Biochemist: A phenylalanine on a helix, beside a run of aliphatic side chains, marks this site on a response regulator from an unclassified Pararhizobium.

The target sequence is: MSALNTPATFQSVLVLEDNFLIALEAEYILTSLGVETVHIASTIDEAMVIVDQHGLDFALLDVQLGNDNSFAFAALLKERGIPFGFCSGYGDGVSAPAALGNVPKISKPFDQQSFANALESIRDGA

The starting minibinder, with 72 residues and three helices, is: SRSFDEMLAGMNAEEFEEFMEEQEEILREMVELLKQQLPEEGVRLYRERMEELLEEIRERYERERRRRRRSQ

Predicted structure:
């Protein structure tokens, strides 16, 4: 095998999610799909520390974080060239600002195929 | 995974049990929502998977608690 697609594109992933069960579910799914390291943050402050300390290949961002949303953080990731996608509950109508672009969205409750589709979209773009 | 383990290791036993009780309550709420969307078998399988994840959290906590004690 001359190249492993996973090491270069999906070695280090951030999950920003304040529900620990959902975050751990995301970690299991991502690991089963070939991600080497999954960092979990439950707040934007924690996520910022991870961004500053690690090179991230992808970030999965819960849209709603308590009283805040993740859109300003997503804009920071875009400026830093870190690909990202959103996850949200039951198809709620919260729309990301247009400046963030057309990025993958995953609905809760998670299903493994939705993650696989999102990761393939990012891998193909790399 | 390392930052998750570090967060768990920052909890004393009382804080961890309160955290676990909160996660169990959240799971019950999630299950009630899913009953409106999925057949009974789908809800049961999801709950079983989430209960396995709760046990994983406990195992990680015990591992990190032991690691911190040895590093001090």
């Amino acid at each position: 095998m001359s190249a492993l697609n996973t090491p270069a594109t999906f070695q280090s992933v951030l999950v920003l999610e304040d529900n620990f069960l959902i975050a751990l579910e995301a970690e299991y799914i991502l690991t089963s799909l070939g991600v080497e390291t999954v960092h979990i943050a439950s707040t934007i402050d924690e996520a910022m520390v991870i961004v500053d300390q690690h090179g991230l290949d992808f970030a999965l961002l819960d849209v709603q974080l308590g009283n805040d949303n993740s859109f300003a953080f997503a804009a920071l990731l875009k400026e830093r060239g870190i690909p990202f996608g959103f996850c949200s509950g039951y198809g709620d109508g919260v729309s990301a600002p247009a400046a963030l672009g057309n990025v993958p969205k995953i609905s809760k409750p998670f299903d493994q195929q939705s993650f696989a589709n999102a990761l393939e979209s990012i891998r193909d773009g790399a | 995974s390392r930052s998750f383990d570090e967060m768990l290791a920052g909890m004393n036993a009382e804080e961890f049990e309160e955290f676990m009780e909160e996660q169990e309550e959240i799971l019950r709420e999630m299950v009630e929502l899913l009953k409106q969307q999925l057949p009974e078998e789908g809800v049961r399988l999801y709950r079983e998977r989430m209960e396995e994840l709760l046990e994983e959290i406990r195992e990680r906590y015990e591992r990190e608690r032991r690691r911190r004690r040895r590093s001090q």

How are the binder's mutations judged?

Structural biologist: Structures and effects on binding all come from computation, with nothing measured. Each trial is compared with the working design, the best binder so far.

Biochemist: What happens with tyrosine 46 to leucine and leucine 54 to phenylalanine?

Structural biologist: Predicted affinity decreases sharply. In the starting binder, these third-helix residues rest against the target's Pro109 and Leu21, respectively. The variant cannot be placed reliably, so its contacts are unknown.

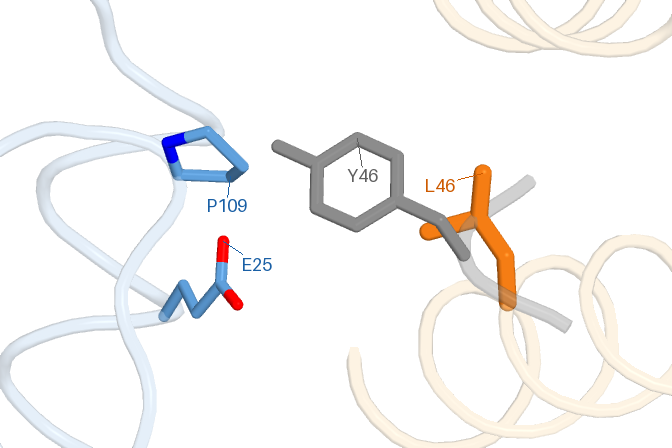
Tyrosine 46 to leucine near target Glu25 and Pro109, with the old side chain gray, the new one orange and target residues blue. Here and below, any dashes link polar atoms that lie close in one sampled model; a bond that most other predictions lack is treated as absent in the text.

Biochemist: And glutamine 37 to phenylalanine with leucine 53 to glutamine?

Structural biologist: That scores far below the working design. Gln37 only grazes target Tyr90, but Leu53 nestles among target Leu24, Glu25 and Tyr28. A polar amide may suit that patch poorly, though there is no dependable pose to check.

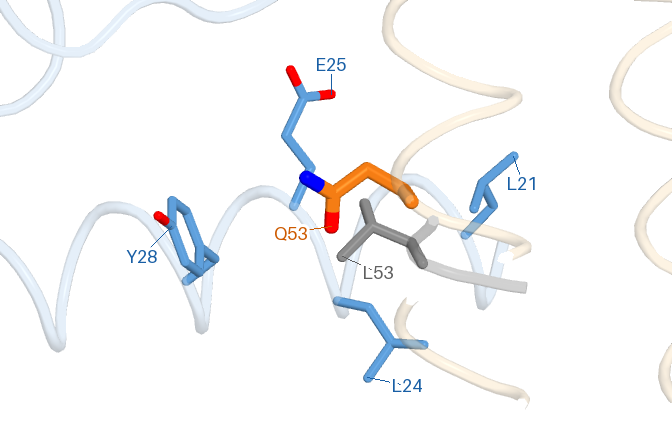
Leucine 53 to glutamine, with target Leu21, Leu24, Glu25 and Tyr28.

Biochemist: What about phenylalanine 4 to lysine and glutamine 23 to glutamate?

Structural biologist: Predicted affinity is about unchanged, and neither is kept. On the first helix, Lys4 retains the ring's contacts with target Phe20 and Ile40 but loses Leu24. On the second, Glu23 turns a glancing touch into hydrogen bonds with target Asn19 and the Leu21 backbone. Gain and loss may cancel.

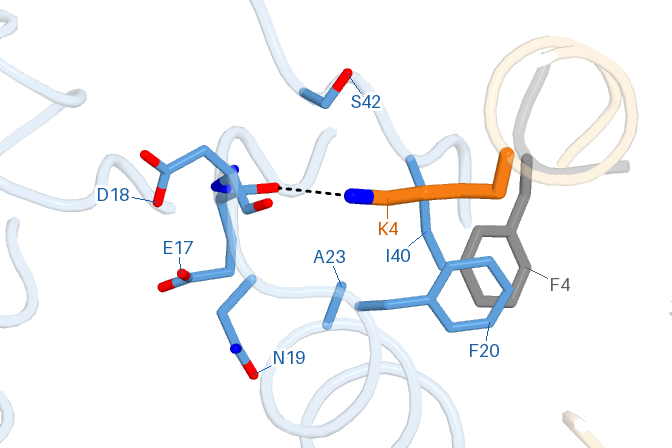
Phenylalanine 4 to lysine near target Phe20 and Ile40, with the old binder overlaid on the new pose.

Biochemist: How do leucine 33 to phenylalanine and leucine 53 to phenylalanine fare?

Structural biologist: The variant is predicted to bind more weakly. Leu33 originally meets target Tyr90, while Leu53 lies against the target helix bearing Tyr28. Either ring might crowd its neighbors, but their placement is uncertain.

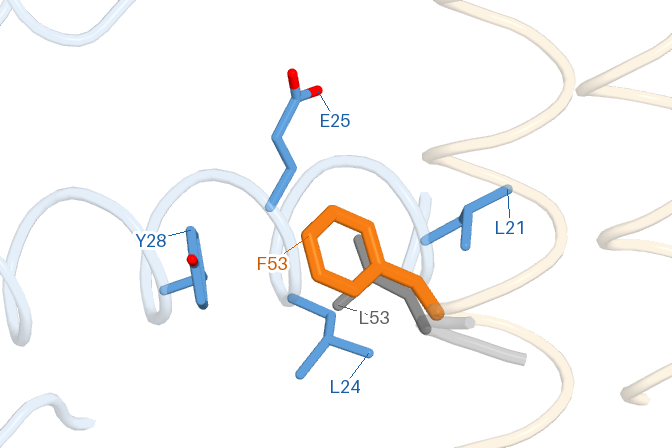
Leucine 53 to phenylalanine, with target Leu21, Leu24, Glu25 and Tyr28.

Biochemist: And leucine 53 to lysine with glutamate 56 to alanine?

Structural biologist: Predicted affinity decreases. The pair removes Leu53's hydrophobic side chain and the carboxylate that hydrogen-bonds to target Tyr28. Either loss could matter, and no trustworthy pose emerges.

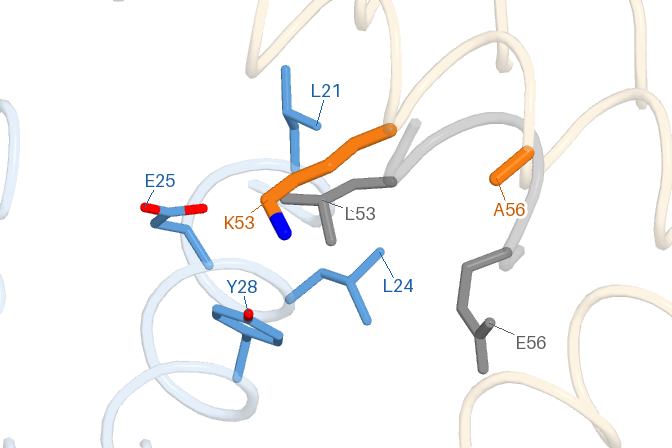
Leucine 53 to lysine and glutamate 56 to alanine, near target Leu24, Glu25 and Tyr28.

Biochemist: What of phenylalanine 4 to isoleucine and isoleucine 26 to glutamine?

Structural biologist: They score about level with the working design, which stays. Ile4 still covers target Phe20, Leu24 and Ile40, suggesting that a ring is optional here. Gln26 skims target Asn19 as isoleucine does, while some packing elsewhere is lost.

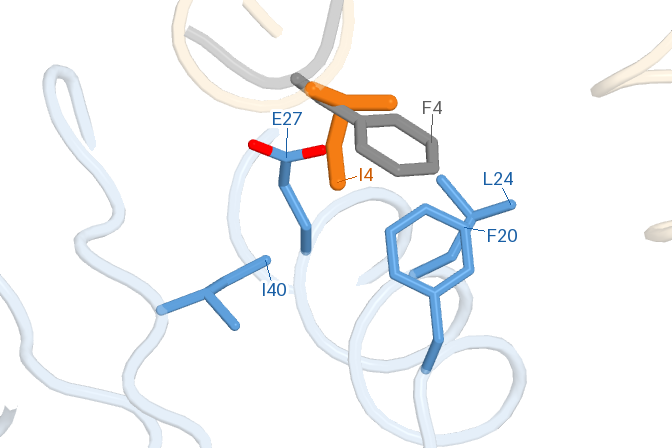
Phenylalanine 4 to isoleucine near target Phe20, Leu24 and Ile40, with the old binder overlaid on the new pose.

Biochemist: Then phenylalanine 19 to leucine with leucine 54 to phenylalanine?

Structural biologist: Predicted affinity decreases greatly. The original residues contact target Phe20 and Leu21, respectively, and the new arrangement is unresolved. Phe54 recurs from the first trial, which casts suspicion on it, but losing the binder's Phe19 ring could also hurt.

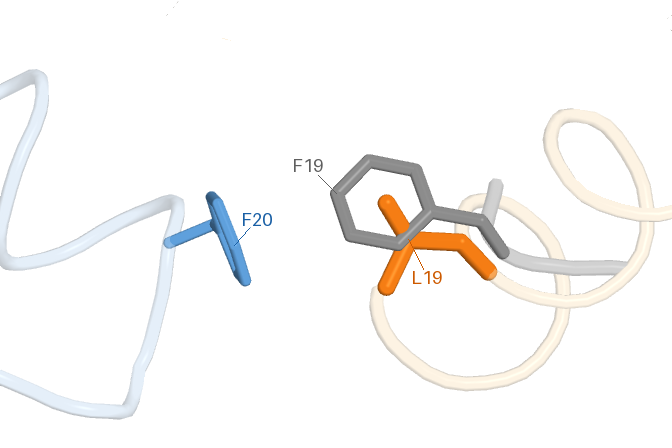
Phenylalanine 19 to leucine beside target Phe20, with the variant overlaid on the earlier pose.

Biochemist: What do isoleucine 26 to valine and glutamate 52 to methionine do?

Structural biologist: Predicted affinity increases, and both enter the working design. Where Ile26 only brushes target Asn19, the smaller valine settles against Asn19 and Ile22. Met52 reaches target Tyr28, whereas glutamate has no lasting partner. Binder Gln23 also gains a hydrogen bond to the target's Leu21 backbone, though binder Leu34 leaves target Tyr90. Better nonpolar fit at either mutated position could explain the gain.

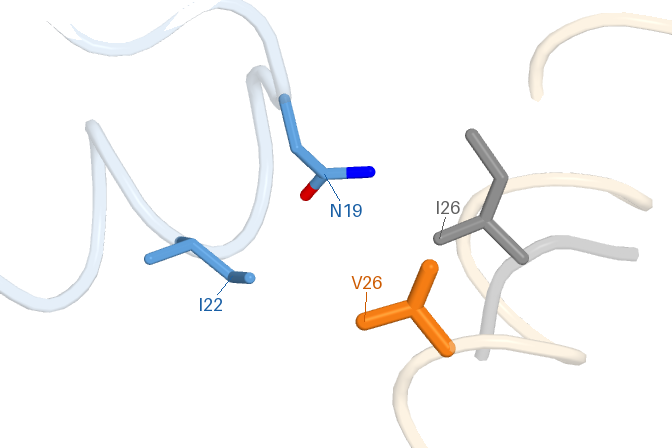
Isoleucine 26 to valine, with target Asn19 and Ile22.

Biochemist: And phenylalanine 4 to histidine with arginine 68 to alanine?

Structural biologist: This variant is predicted to bind more tightly, so both carry forward. By now Phe4 contacts only target Phe20, while the smaller, more polar histidine ring also meets Ile40. Binder Ser1 joins it there, although Met52 loses target Tyr28. Position 68 has no stable target contact either way, but its contribution cannot be excluded.

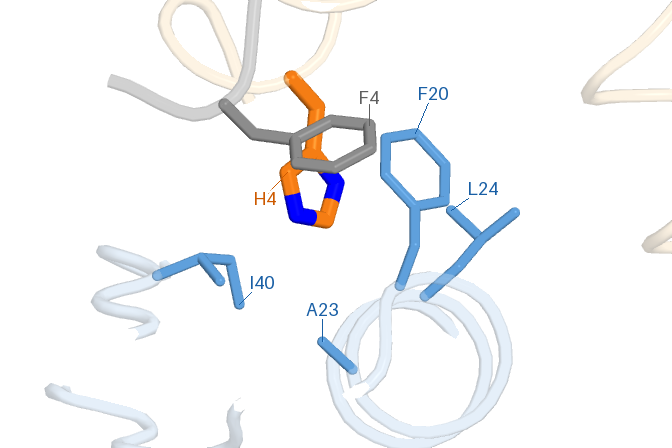
Phenylalanine 4 to histidine, with target Phe20, Ala23, Leu24 and Ile40.

Biochemist: How about leucine 33 to phenylalanine and leucine 54 to valine?

Structural biologist: Predicted affinity holds roughly steady, and neither is adopted. Phe33 keeps target Tyr90 and adds Pro109, while Val54 preserves the contact with target Leu21. This tolerance hints that Phe53 is the trouble in the earlier double-phenylalanine trial.

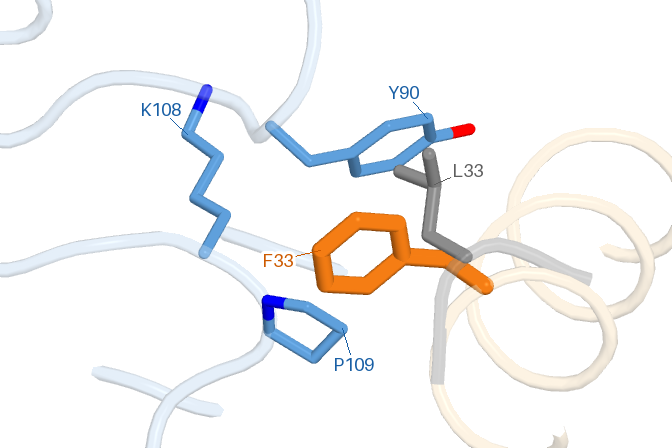
Leucine 33 to phenylalanine, with target Tyr90, Lys108 and Pro109.

Biochemist: What follows from glutamine 23 to methionine and methionine 50 to phenylalanine?

Structural biologist: A large decrease in predicted affinity. Met23 lies against target Phe20 and Leu21 but gives up glutamine's hydrogen bonds to Asn19 and the Leu21 backbone. Phe50 meets target Leu21 and Glu25 as methionine does, with a stiffer, bulkier shape. Lost polar bonding or poorer fit may be responsible.

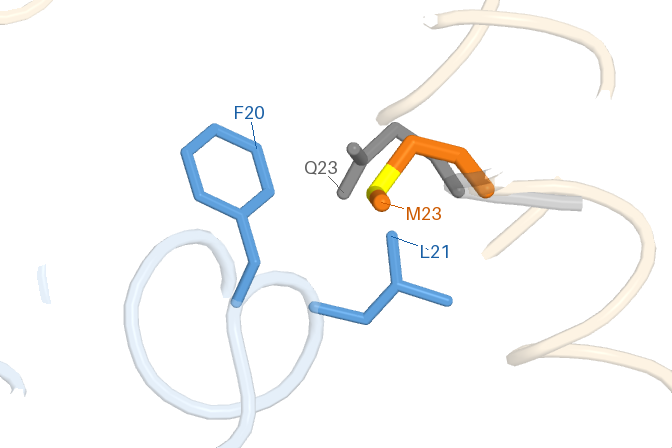
Glutamine 23 to methionine near target Phe20 and Leu21, with the old binder overlaid on the new pose.

Biochemist: And serine 1 to methionine with isoleucine 57 to valine?

Structural biologist: The pair scores below the working design. Met1 hardly reaches target Ile40, serine's packing partner. The shorter Val57 keeps target Phe20 and Leu24 but loses Leu21, and binder Gln23 loses its hydrogen bonds. New contacts elsewhere apparently fail to compensate.

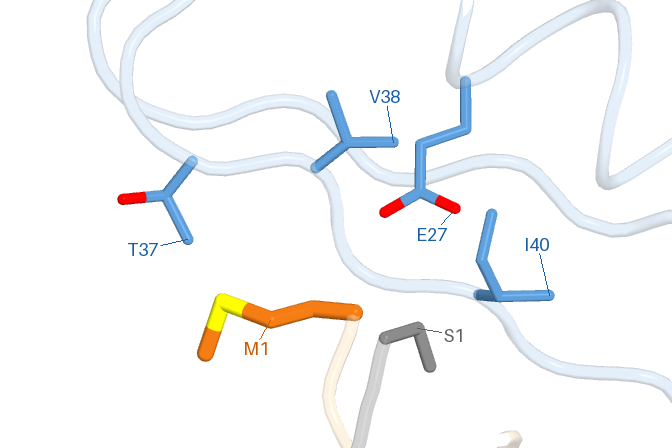
Serine 1 to methionine, near target Glu27 and Ile40.

Biochemist: What about leucine 8 to lysine and glutamate 56 to glutamine?

Structural biologist: That binder is predicted to bind much more weakly. Leu8 sits against target Phe20, which lysine scarcely touches, and position 56 loses its faint contact with target Tyr28. A charged side chain plausibly makes a poor cover for the phenyl ring.

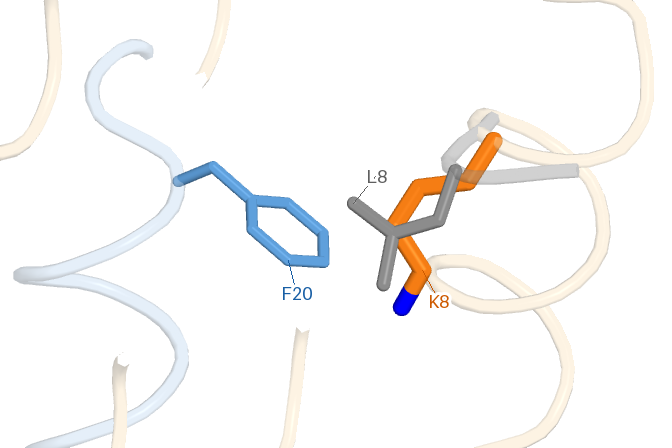
Leucine 8 to lysine, beside target Phe20.

Biochemist: Then tyrosine 46 to methionine and glutamate 56 to tyrosine?

Structural biologist: Predicted affinity decreases steeply. Tyr46 rests on target Pro109, whereas methionine merely grazes Pro109 and Tyr90, and binder Tyr56 finds no steady partner. Aromatic rings pack well against proline, which may explain why both trials replacing Tyr46 fare badly.

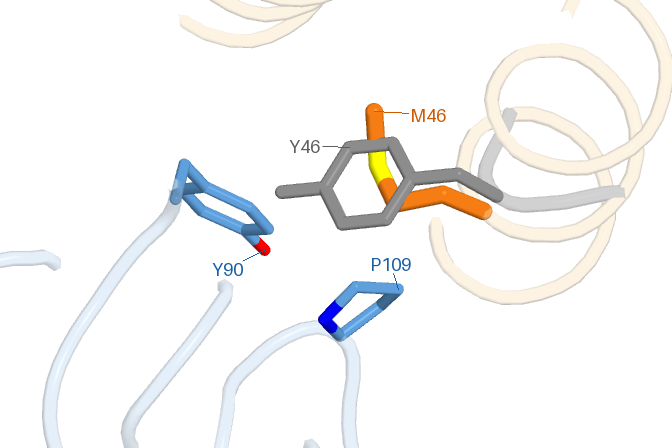
Tyrosine 46 to methionine near target Tyr90 and Pro109, with the old binder overlaid on the new pose.

Biochemist: How do methionine 30 to serine and leucine 33 to alanine fare?

Structural biologist: They score far below the working design. From the second helix, Met30 reaches target Lys108 and Pro109, and Leu33 reaches target Tyr90. Neither replacement holds a contact, probably because both are too short.

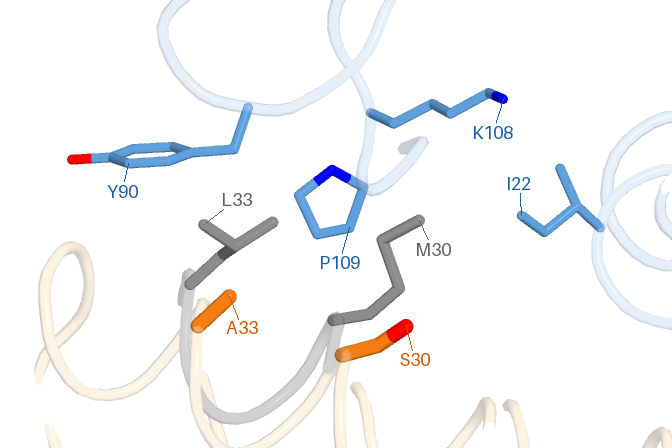
Methionine 30 to serine and leucine 33 to alanine, with target Ile22, Tyr90, Lys108 and Pro109.

Biochemist: And leucine 54 to phenylalanine with arginine 60 to tyrosine?

Structural biologist: Predicted affinity decreases sharply. Phe54 still meets target Leu21, but binder Ile57 loses that contact, and Tyr60 lacks arginine's light touch on target Leu24 and Tyr28. Every Phe54 variant does badly while valine is tolerated, suggesting a size limit, though the mutation never appears alone.

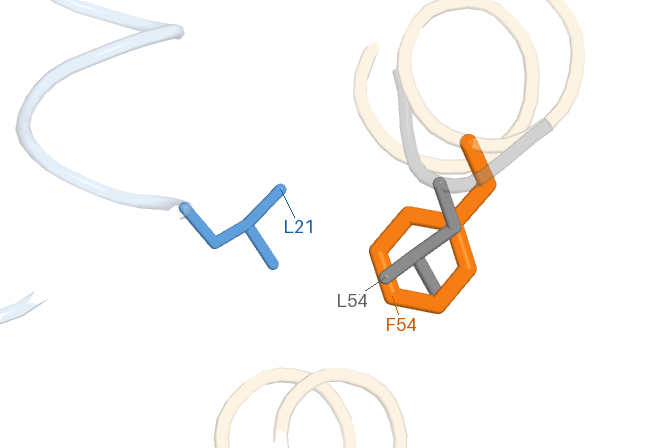
Leucine 54 to phenylalanine, beside target Leu21.

Biochemist: What happens with leucine 27 to alanine and glutamine 37 to arginine?

Structural biologist: The variant scores above the working design and replaces it. Gln37 has no stable contact at this stage, whereas arginine lies against target Tyr90, perhaps helped by the attraction between a cation and an aromatic ring. Position 27 only brushes target Leu21 before and after. Binder Tyr46 gains a hydrogen bond to target Glu25, while Gln23 loses one to target Asn19. Neither mutation can take sole credit.

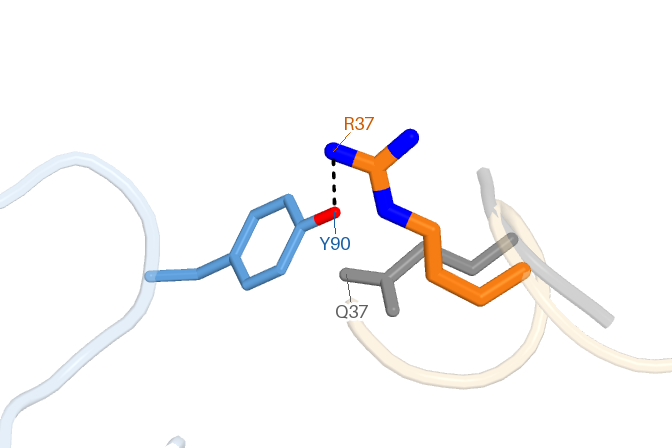
Glutamine 37 to arginine, beside target Tyr90.

Biochemist: Which design is best overall?

Structural biologist: This one, which scores far above the start and has a confidently predicted interface. It carries His4, Val26, Ala27, Arg37, Met52 and Ala68.

Its sequence is: SRSHDEMLAGMNAEEFEEFMEEQEEVAREMVELLKQRLPEEGVRLYRERMEMLLEEIRERYERERRRARRSQ

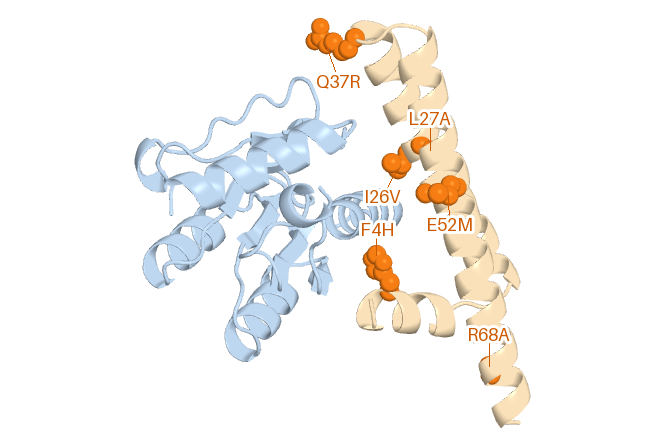
The final complex, with the target pale blue, the binder pale orange and side chains that differ from the start as orange spheres.

Biochemist: So what does this target want from a binder?

Structural biologist: The mutations come in pairs, so individual preferences are inferences. The predictions favor hydrophobic cover for target Phe20, Leu21 and Leu24, supplied by binder Met7, Leu8, Phe19, Met50, Leu53, Leu54 and Ile57. Binder position 4 accepts varied side chains, and a compact Val26 suits target Asn19 and Ile22. Around target Tyr90 and Pro109, they favor long or aromatic side chains, here Met30, Leu33, Arg37 and Tyr46. Polar anchors complete the interface: binder Gln23 hydrogen-bonds to the target's Leu21 backbone, and binder Arg49 forms a salt bridge with target Glu25.

In the binder, the predictions disfavor phenylalanine at 54, polar or aromatic replacements at 53, lysine at 8, shrinking 30 and 33 together, and giving up the ring at 46 or hydrogen bonding at 23.